The target is UPF0102 protein HMPREF9004_1566 from Actinomycetaceae.

Target sequence: MLRLALIVSTGKPGSGGGGMNTLTLPEKNGAKRETKDHRRILGKAGEETAAKILSEAGLVIRERNWRAGRIGELDLIAHEGEKTIIVEVRTRIGQRLGTPLESVDRRKIAKLRRLAGQWSSQNRLRQPICIDVIALGLPPQARERLPHIKEDTDLRTLGAEVTWVRGVA

Starting minibinder sequence: DFAILLRILSLAREGFEEYVRRRAAAGSPEDRRRALEAFEEHSRKLKAFGKAHGMTVQHDPVQ

Predicted starting complex, target first:
């Protein structure tokens, strides 16, 4: 079974304070620091691409990067009519597999349910919140394009595979 | 549930990577059409799998 590493999959915006990820990568090379910065920007481009996909499908973006204190952050909150949909965005490039994706995804889904509960409480929702996932996968050849990706780049123009799974929770 | 989500994402990736590989190796318009047809068939099966588990999957080829 082929597994893909999410380049920014543990990008717990606002919740990633303090430490580096569990992987100990040398940071002594300027090129490696630039690559880490490029991958952060890739994650932002992924979120922007997902927002465009949702808008094209007729959804209205209500919130981006909504933070619930130290619990974490929701990537996108959108309305489909009167329904509220929380969309987790996962962006990856190439076939490099780092940490076990299965383990990270389990904790992330549980956290998303907790965050959804808090958002629902604050906004006095009448309906259960739906959780969807949009996964964006760039081919390995796109690694050479990393330095040129901007936060507003539509990753589909770089050949990103788009998978939108609705009804995850 | 969560295991089903991971399986869907993994299968989608495998189908896309196979499509890209076949597309890159295609030497004729017919080869390109066959690659797309195989991807669409894979996507139909993936959508059916998701539906059987209460999830709607949208999985489009690169435009």
């Amino acid at each position: 079974m082929l597994r893909l590493a999410l380049i920014v999959s543990t990008g717990k915006p606002g919740s990633g304070g303090g430490g580096m990820n569990t992987l100990t990568l040398p940071e002594k090379n300027g090129a490696k620091r630039e690559t880490k910065d490029h991958r952060r920007i890739l994650g932002k481009a992924g979120e922007e691409t997902a927002a465009k996909i949702l808008s094209e499908a007729g959804l209205v973006i209500r919130e981006r990067n909504w933070r619930a204190g130290r619990i974490g952050e929701l990537d996108l909150i959108a309305h489909e009519g009167e329904k509220t949909i929380i969309v987790e965005v996962r962006t990856r490039i190439g076939q490099r597999l780092g940490t076990p994706l299965e383990s990270v995804d389990r904790r992330k889904i549980a956290k998303l349910r907790r965050l959804a509960g808090q958002w629902s409480s604050q906004n006095r929702l009448r309906q259960p919140i739906c959780i969807d996932v949009i996964a964006l996968g760039l081919p390995p050849q796109a690694r050479e394009r990393l330095p040129h990706i901007k936060e507003d780049t539509d990753l589909r123009t770089l050949g990103a595979e788009v998978t939108w799974v609705r009804g995850v929770a | 549930d969560f295991a089903i989500l991971l399986r869907i994402l993994s299968l989608a990736r495998e189908g896309f990577e196979e499509y890209v590989r076949r597309r890159a190796a295609a030497g004729s318009p017919e080869d390109r059409r066959r690659a797309l047809e195989a991807f669409e068939e894979h996507s139909r099966k993936l959508k059916a799998f998701g539906k059987a588990h209460g999830m709607t999957v949208q999985h489009d080829p690169v435009q």

All structures, and every gain, loss or preservation of binding, are computed rather than measured.

In round 1, following Leu6Lys in the binder, the complex shows improved predicted binding. Leu6, in the first helix, lies against target Glu102 and Asp105, whereas lysine only grazes target Val104. The binder shifts, and its Leu9 leaves target Thr163. No salt bridge appears, and the contacts do not explain the gain. This variant becomes the baseline.

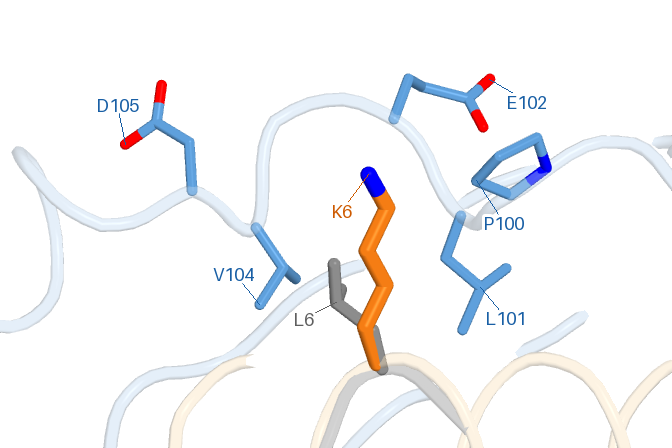
Leu6Lys near target Glu102, Val104 and Asp105, with the old side chain gray, the new one orange and target residues blue. Only one of the repeated predictions is pictured each time, with dashes for its possible hydrogen bonds; the text counts only contacts that most of the models share.

Judged against the baseline, the His42Tyr variant of round 2 has a looser predicted hold. His42, in the second helix, has no stable target contact. Tyrosine reaches target Met1, but the binder moves and its Leu9 loses target Leu101, possibly a poor exchange.

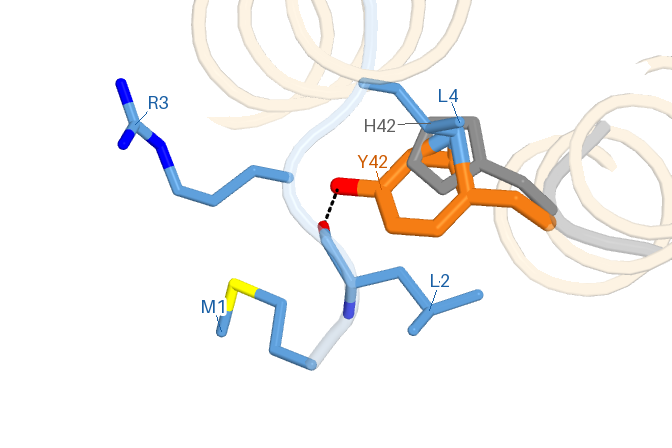
His42Tyr with target Met1, Leu2, Arg3 and Leu4.

In round 3, the model suggests that Phe2Lys leaves affinity far lower than before. The binder's ring rests against target Val104, Asp105 and Arg106, while lysine retains only Arg106. Lost packing and a positive charge beside arginine probably both contribute.

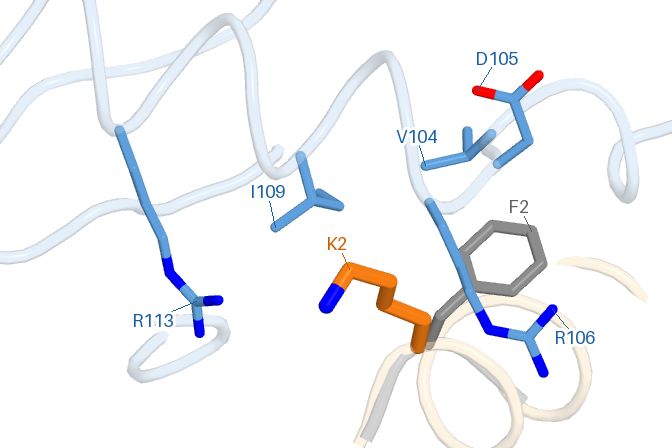
Phe2Lys with target Val104, Asp105, Arg106 and Ile109.

Following Phe2Tyr/Leu5Val in round 4, predicted binding is impaired. Tyrosine keeps target Arg106 but loses Val104 and Asp105. Binder Leu5 spans target Val104, Val165 and Val168, of which the shorter valine reaches only Val168. Both changes thin the first helix's packing, so either could be responsible.

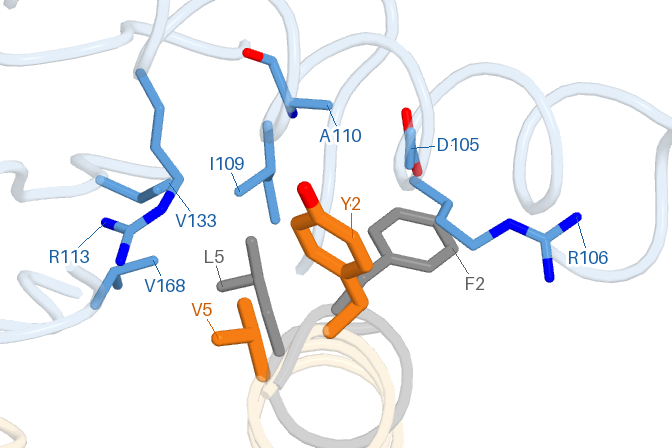
Phe2Tyr/Leu5Val with target Asp105, Arg106, Ile109 and Val168.

In round 5, the Leu9Pro/Gln58Met variant's modelled hold is far looser than the baseline's. Binder Leu9 had contacted target Leu101 and Val104, while Gln58 in the binder's strand lay against target Trp164 and shared a backbone hydrogen bond with it. The variant cannot be placed reliably, so its contacts are unknown. Proline may disrupt the first helix, but its effect is not isolated.

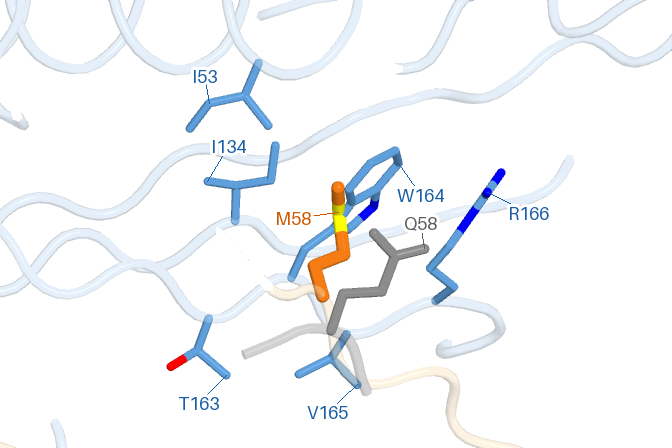
Gln58Met, with the variant overlaid on the earlier pose, beside target Thr163, Trp164 and Val165.

The calculations for round 6 suggest that Arg21Val lowers affinity. Neither residue at this first-helix position steadily touches the target, so contacts offer no explanation. Valine's weaker preference for helices is one possibility.

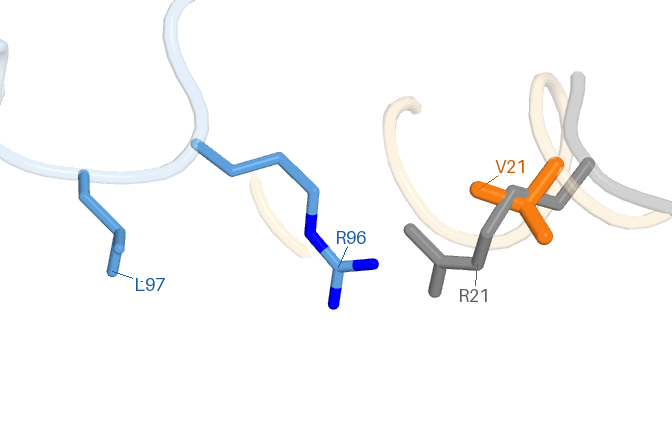
Arg21Val with target Arg96 and Leu97.

After Glu17Gln in round 7, the complex shows weaker computed binding. Glu17, in the first helix, lies against target Gln95 and hydrogen-bonds to its backbone. Glutamine merely brushes that residue, and the shifted binder's Leu9 loses target Leu101. The charged carboxylate may be the better hydrogen-bond acceptor here.

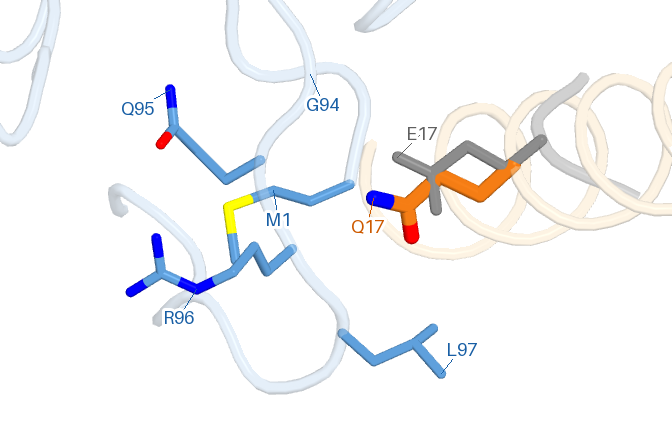
Glu17Gln with target Gly94, Gln95 and Arg96.

Against the baseline, which still carries only Leu6Lys, the Pro61Val variant of round 8 is predicted to hold more firmly. Pro61, in the loop after the binder's strand, has no lasting contact, whereas valine meets target Glu161. As the pose adjusts, binder Phe16 gains target Leu138 and binder Val62 gains target Arg156, although binder Leu9 loses target Leu101. Removing proline's constraint may let the tail settle against the target. The change is kept.

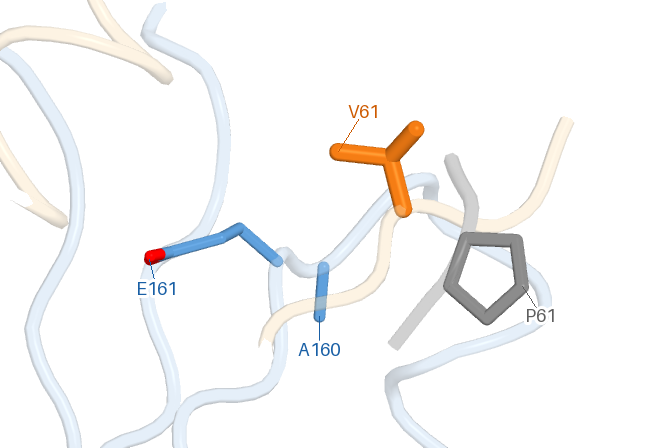
Pro61Val beside target Ala160 and Glu161, with the old binder overlaid on the new pose.

In round 9, the model suggests that His42Tyr, made on the new baseline, reduces affinity. Neither side chain engages the target steadily, yet the binder adopts a different pose. Tyrosine is thus disfavored in both backgrounds, with no direct contact to explain it here.

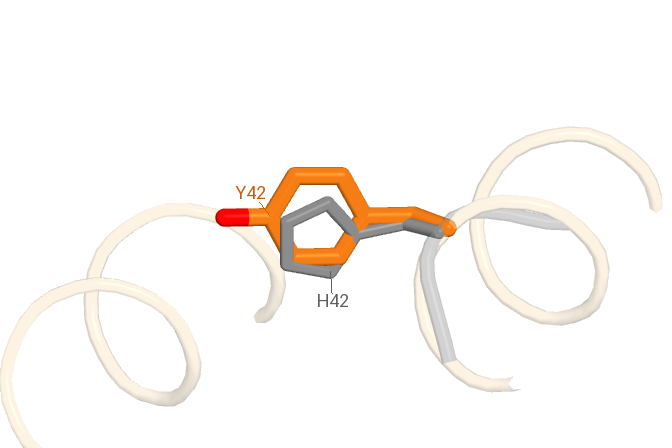
His42Tyr, with the old binder overlaid on the new pose and no target residue close enough to draw.

Following the reversion Lys6Leu in round 10, predicted binding is essentially unchanged. Lysine's faint contact with target Val104 gives way to faint contacts with target Leu4 and Asp105. In the shifted pose, binder Phe2 gains target Ile109 while binder Leu5 loses target Val104, effects that may cancel. Lysine's earlier advantage appears to depend on context, but it stays in the baseline.

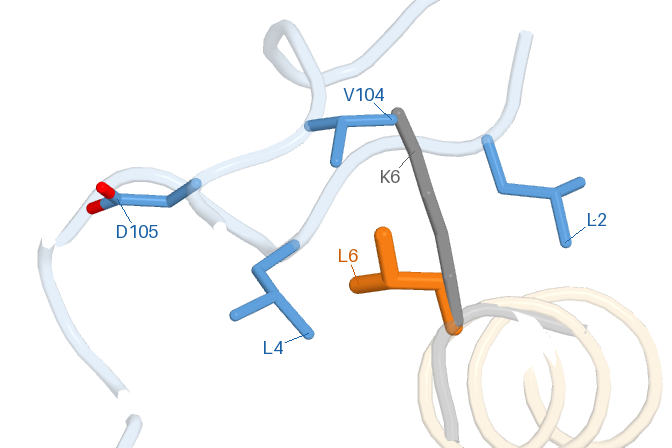
Lys6Leu with target Leu2, Leu4, Val104 and Asp105.

Compared with the baseline, round 11's Phe2Leu/Ala12Thr variant has a much looser computed hold. Leucine preserves the ring's contacts with target Asp105 and Arg106 and adds Val104. Binder Ala12 sits against target Thr163, a contact that threonine loses as the pose shifts. A branched side chain may fit poorly where the helix meets this target strand, though losing the aromatic ring could also matter.

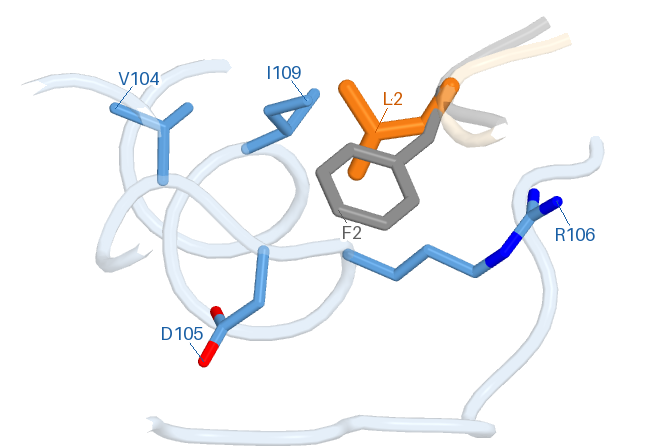
Phe2Leu near target Val104, Asp105 and Arg106, with the old binder overlaid on the new pose.

In round 12, Glu14Phe/Ala24Leu is expected to leave affinity far lower. In the first helix, Glu14 skims target Met1 and Ala24 skims target Gln141. Neither bulky hydrophobic replacement finds a steady partner, and the binder sits differently. Such slight lost contacts hardly explain the drop, and neither change can be singled out.

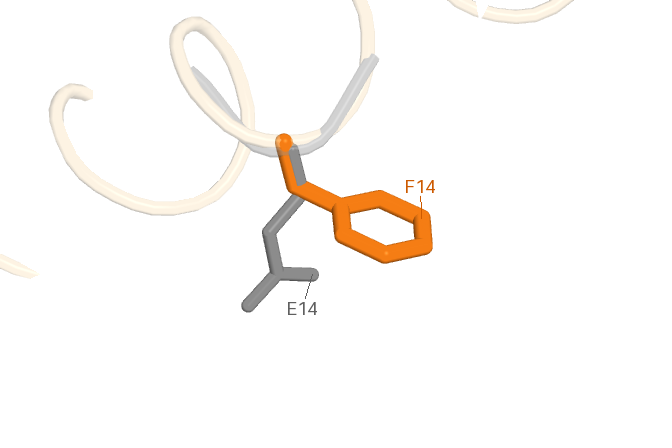
Glu14Phe, with the old binder overlaid on the new pose and no target residue within drawing range.

With Phe16His/Val61Lys in round 13, the complex shows severely impaired predicted binding. Binder Phe16 covers target Leu138, Pro139 and Glu161, but the smaller, more polar histidine keeps only Glu161. Lysine loses valine's contact with that glutamate despite its complementary charge. The binder shifts, its Leu9 gaining target Thr163 and its Val62 losing target Arg156. Reduced nonpolar packing at either changed site could underlie the decline.

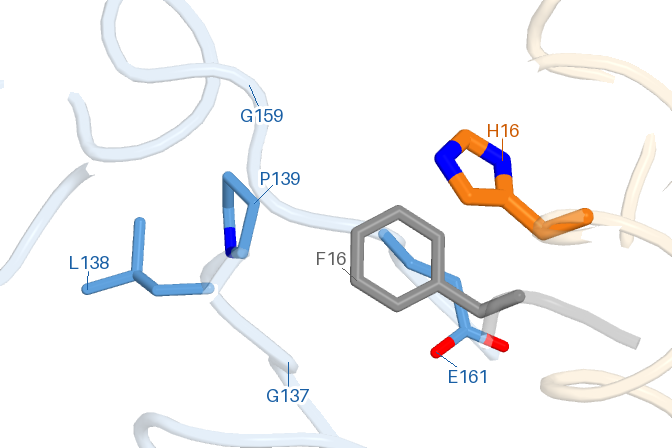
Phe16His with target Leu138, Pro139 and Glu161.

Judged against the baseline, the Asp1Met/Thr56Glu variant of round 14 has a firmer modelled hold. Binder Asp1 has no stable partner, whereas methionine lies against target Val168 and Ala169. In the binder's strand, glutamate retains threonine's packing and backbone hydrogen bond with target Arg166. The pose shifts, and binder Phe2 gains target Ile109. Added hydrophobic contact and a negative charge near arginine are both plausible contributors. The changes enter the baseline together.

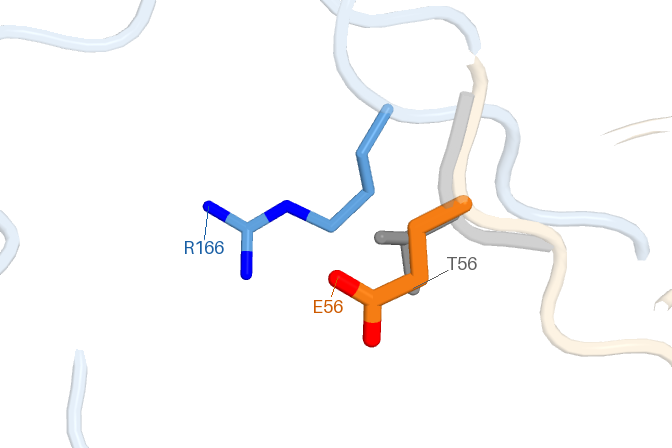
Thr56Glu with target Arg166.

For round 15, the model suggests that Phe16Val leaves affinity much lower than before. Like histidine, valine retains target Glu161 but loses Leu138 and Pro139, implying that hydrophobicity without the phenyl ring's reach is insufficient. In the shifted pose, binder Gln58 gains target Leu4. However, binder Phe2 and Arg13 lose target Ile109 and Arg92, respectively, and binder His59 loses its hydrogen bond to target Glu161.

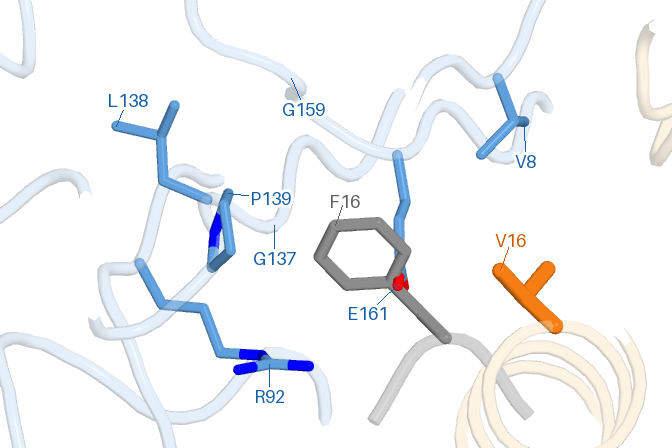
Phe16Val with target Arg92, Leu138, Pro139 and Glu161.

Following Leu5Tyr in round 16, computed binding is greatly impaired. Tyrosine keeps leucine's contacts with target Val165 and Val168, trades Val104 for Ile109 and Val133, and hydrogen-bonds to target Arg90 and Asp105. The binder moves, and its Met1 loses target Val168. The new bonds may not repay the cost of fitting a larger, partly polar ring into this hydrophobic patch.

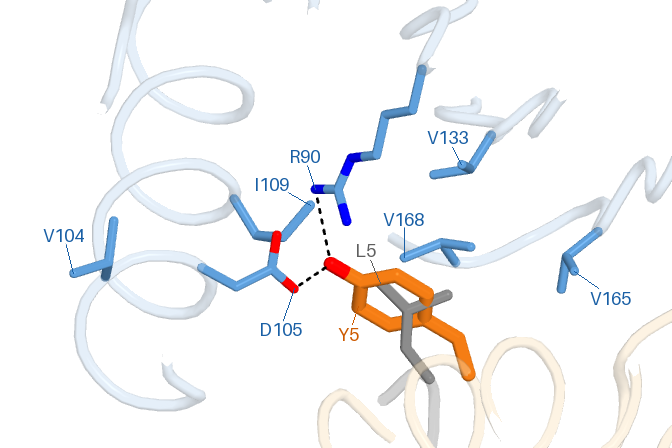
Leu5Tyr with target Arg90, Val104, Asp105, Val165 and Val168.

In round 17, the Ala24Thr variant's predicted hold is neither appreciably firmer nor looser than the baseline's. Threonine turns alanine's glancing contact with target Gln141 into a hydrogen bond, which may gain little over bonding to water. The baseline retains alanine.

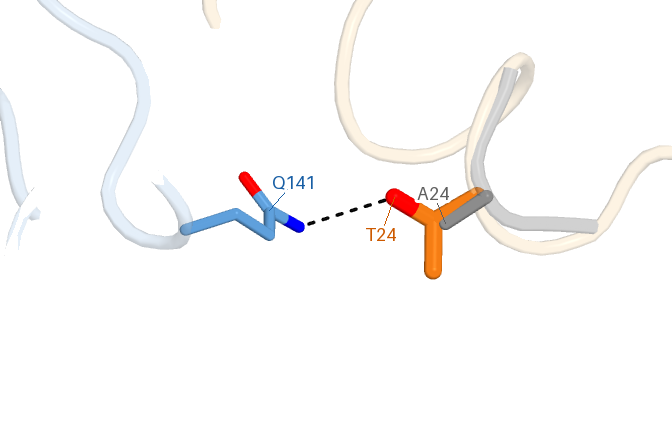
Ala24Thr with target Gln141.

The best design overall carries Asp1Met/Leu6Lys/Thr56Glu/Pro61Val. It has a confidently modelled interface and is predicted to bind far better than the starting design.

Final sequence: MFAILKRILSLAREGFEEYVRRRAAAGSPEDRRRALEAFEEHSRKLKAFGKAHGMEVQHDVVQ

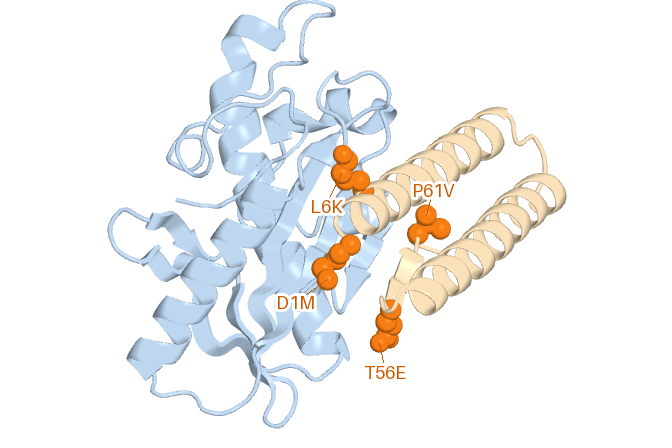
The final complex, with the target pale blue, the binder pale orange and side chains that differ from the start as orange spheres.

The predictions favor a binder that presents a largely hydrophobic helix face alongside a paired strand. On the helix, they favor phenylalanine at position 2 against target Asp105, Arg106 and Ile109, leucine at 5 among target Val104, Val165 and Val168, and phenylalanine at 16 across target Leu138, Pro139 and Glu161. Glutamate is preferred at 17, beside target Gln95, and a small residue may suit 12, against target Thr163.

In the strand, binder Glu56, Gln58 and Asp60 form backbone hydrogen bonds with target Arg166, Trp164 and Val162, respectively, while binder His59 hydrogen-bonds to target Glu161. Valine is favored over proline at binder position 61, and methionine at 1 and glutamate at 56 are supported as a pair.

The predictions argue against lysine at binder position 2, tyrosine at 5 or 42, smaller side chains at 16, valine at 21 and probably proline within the first helix. They favor preserving well-fitted nonpolar packing over adding side-chain hydrogen bonds.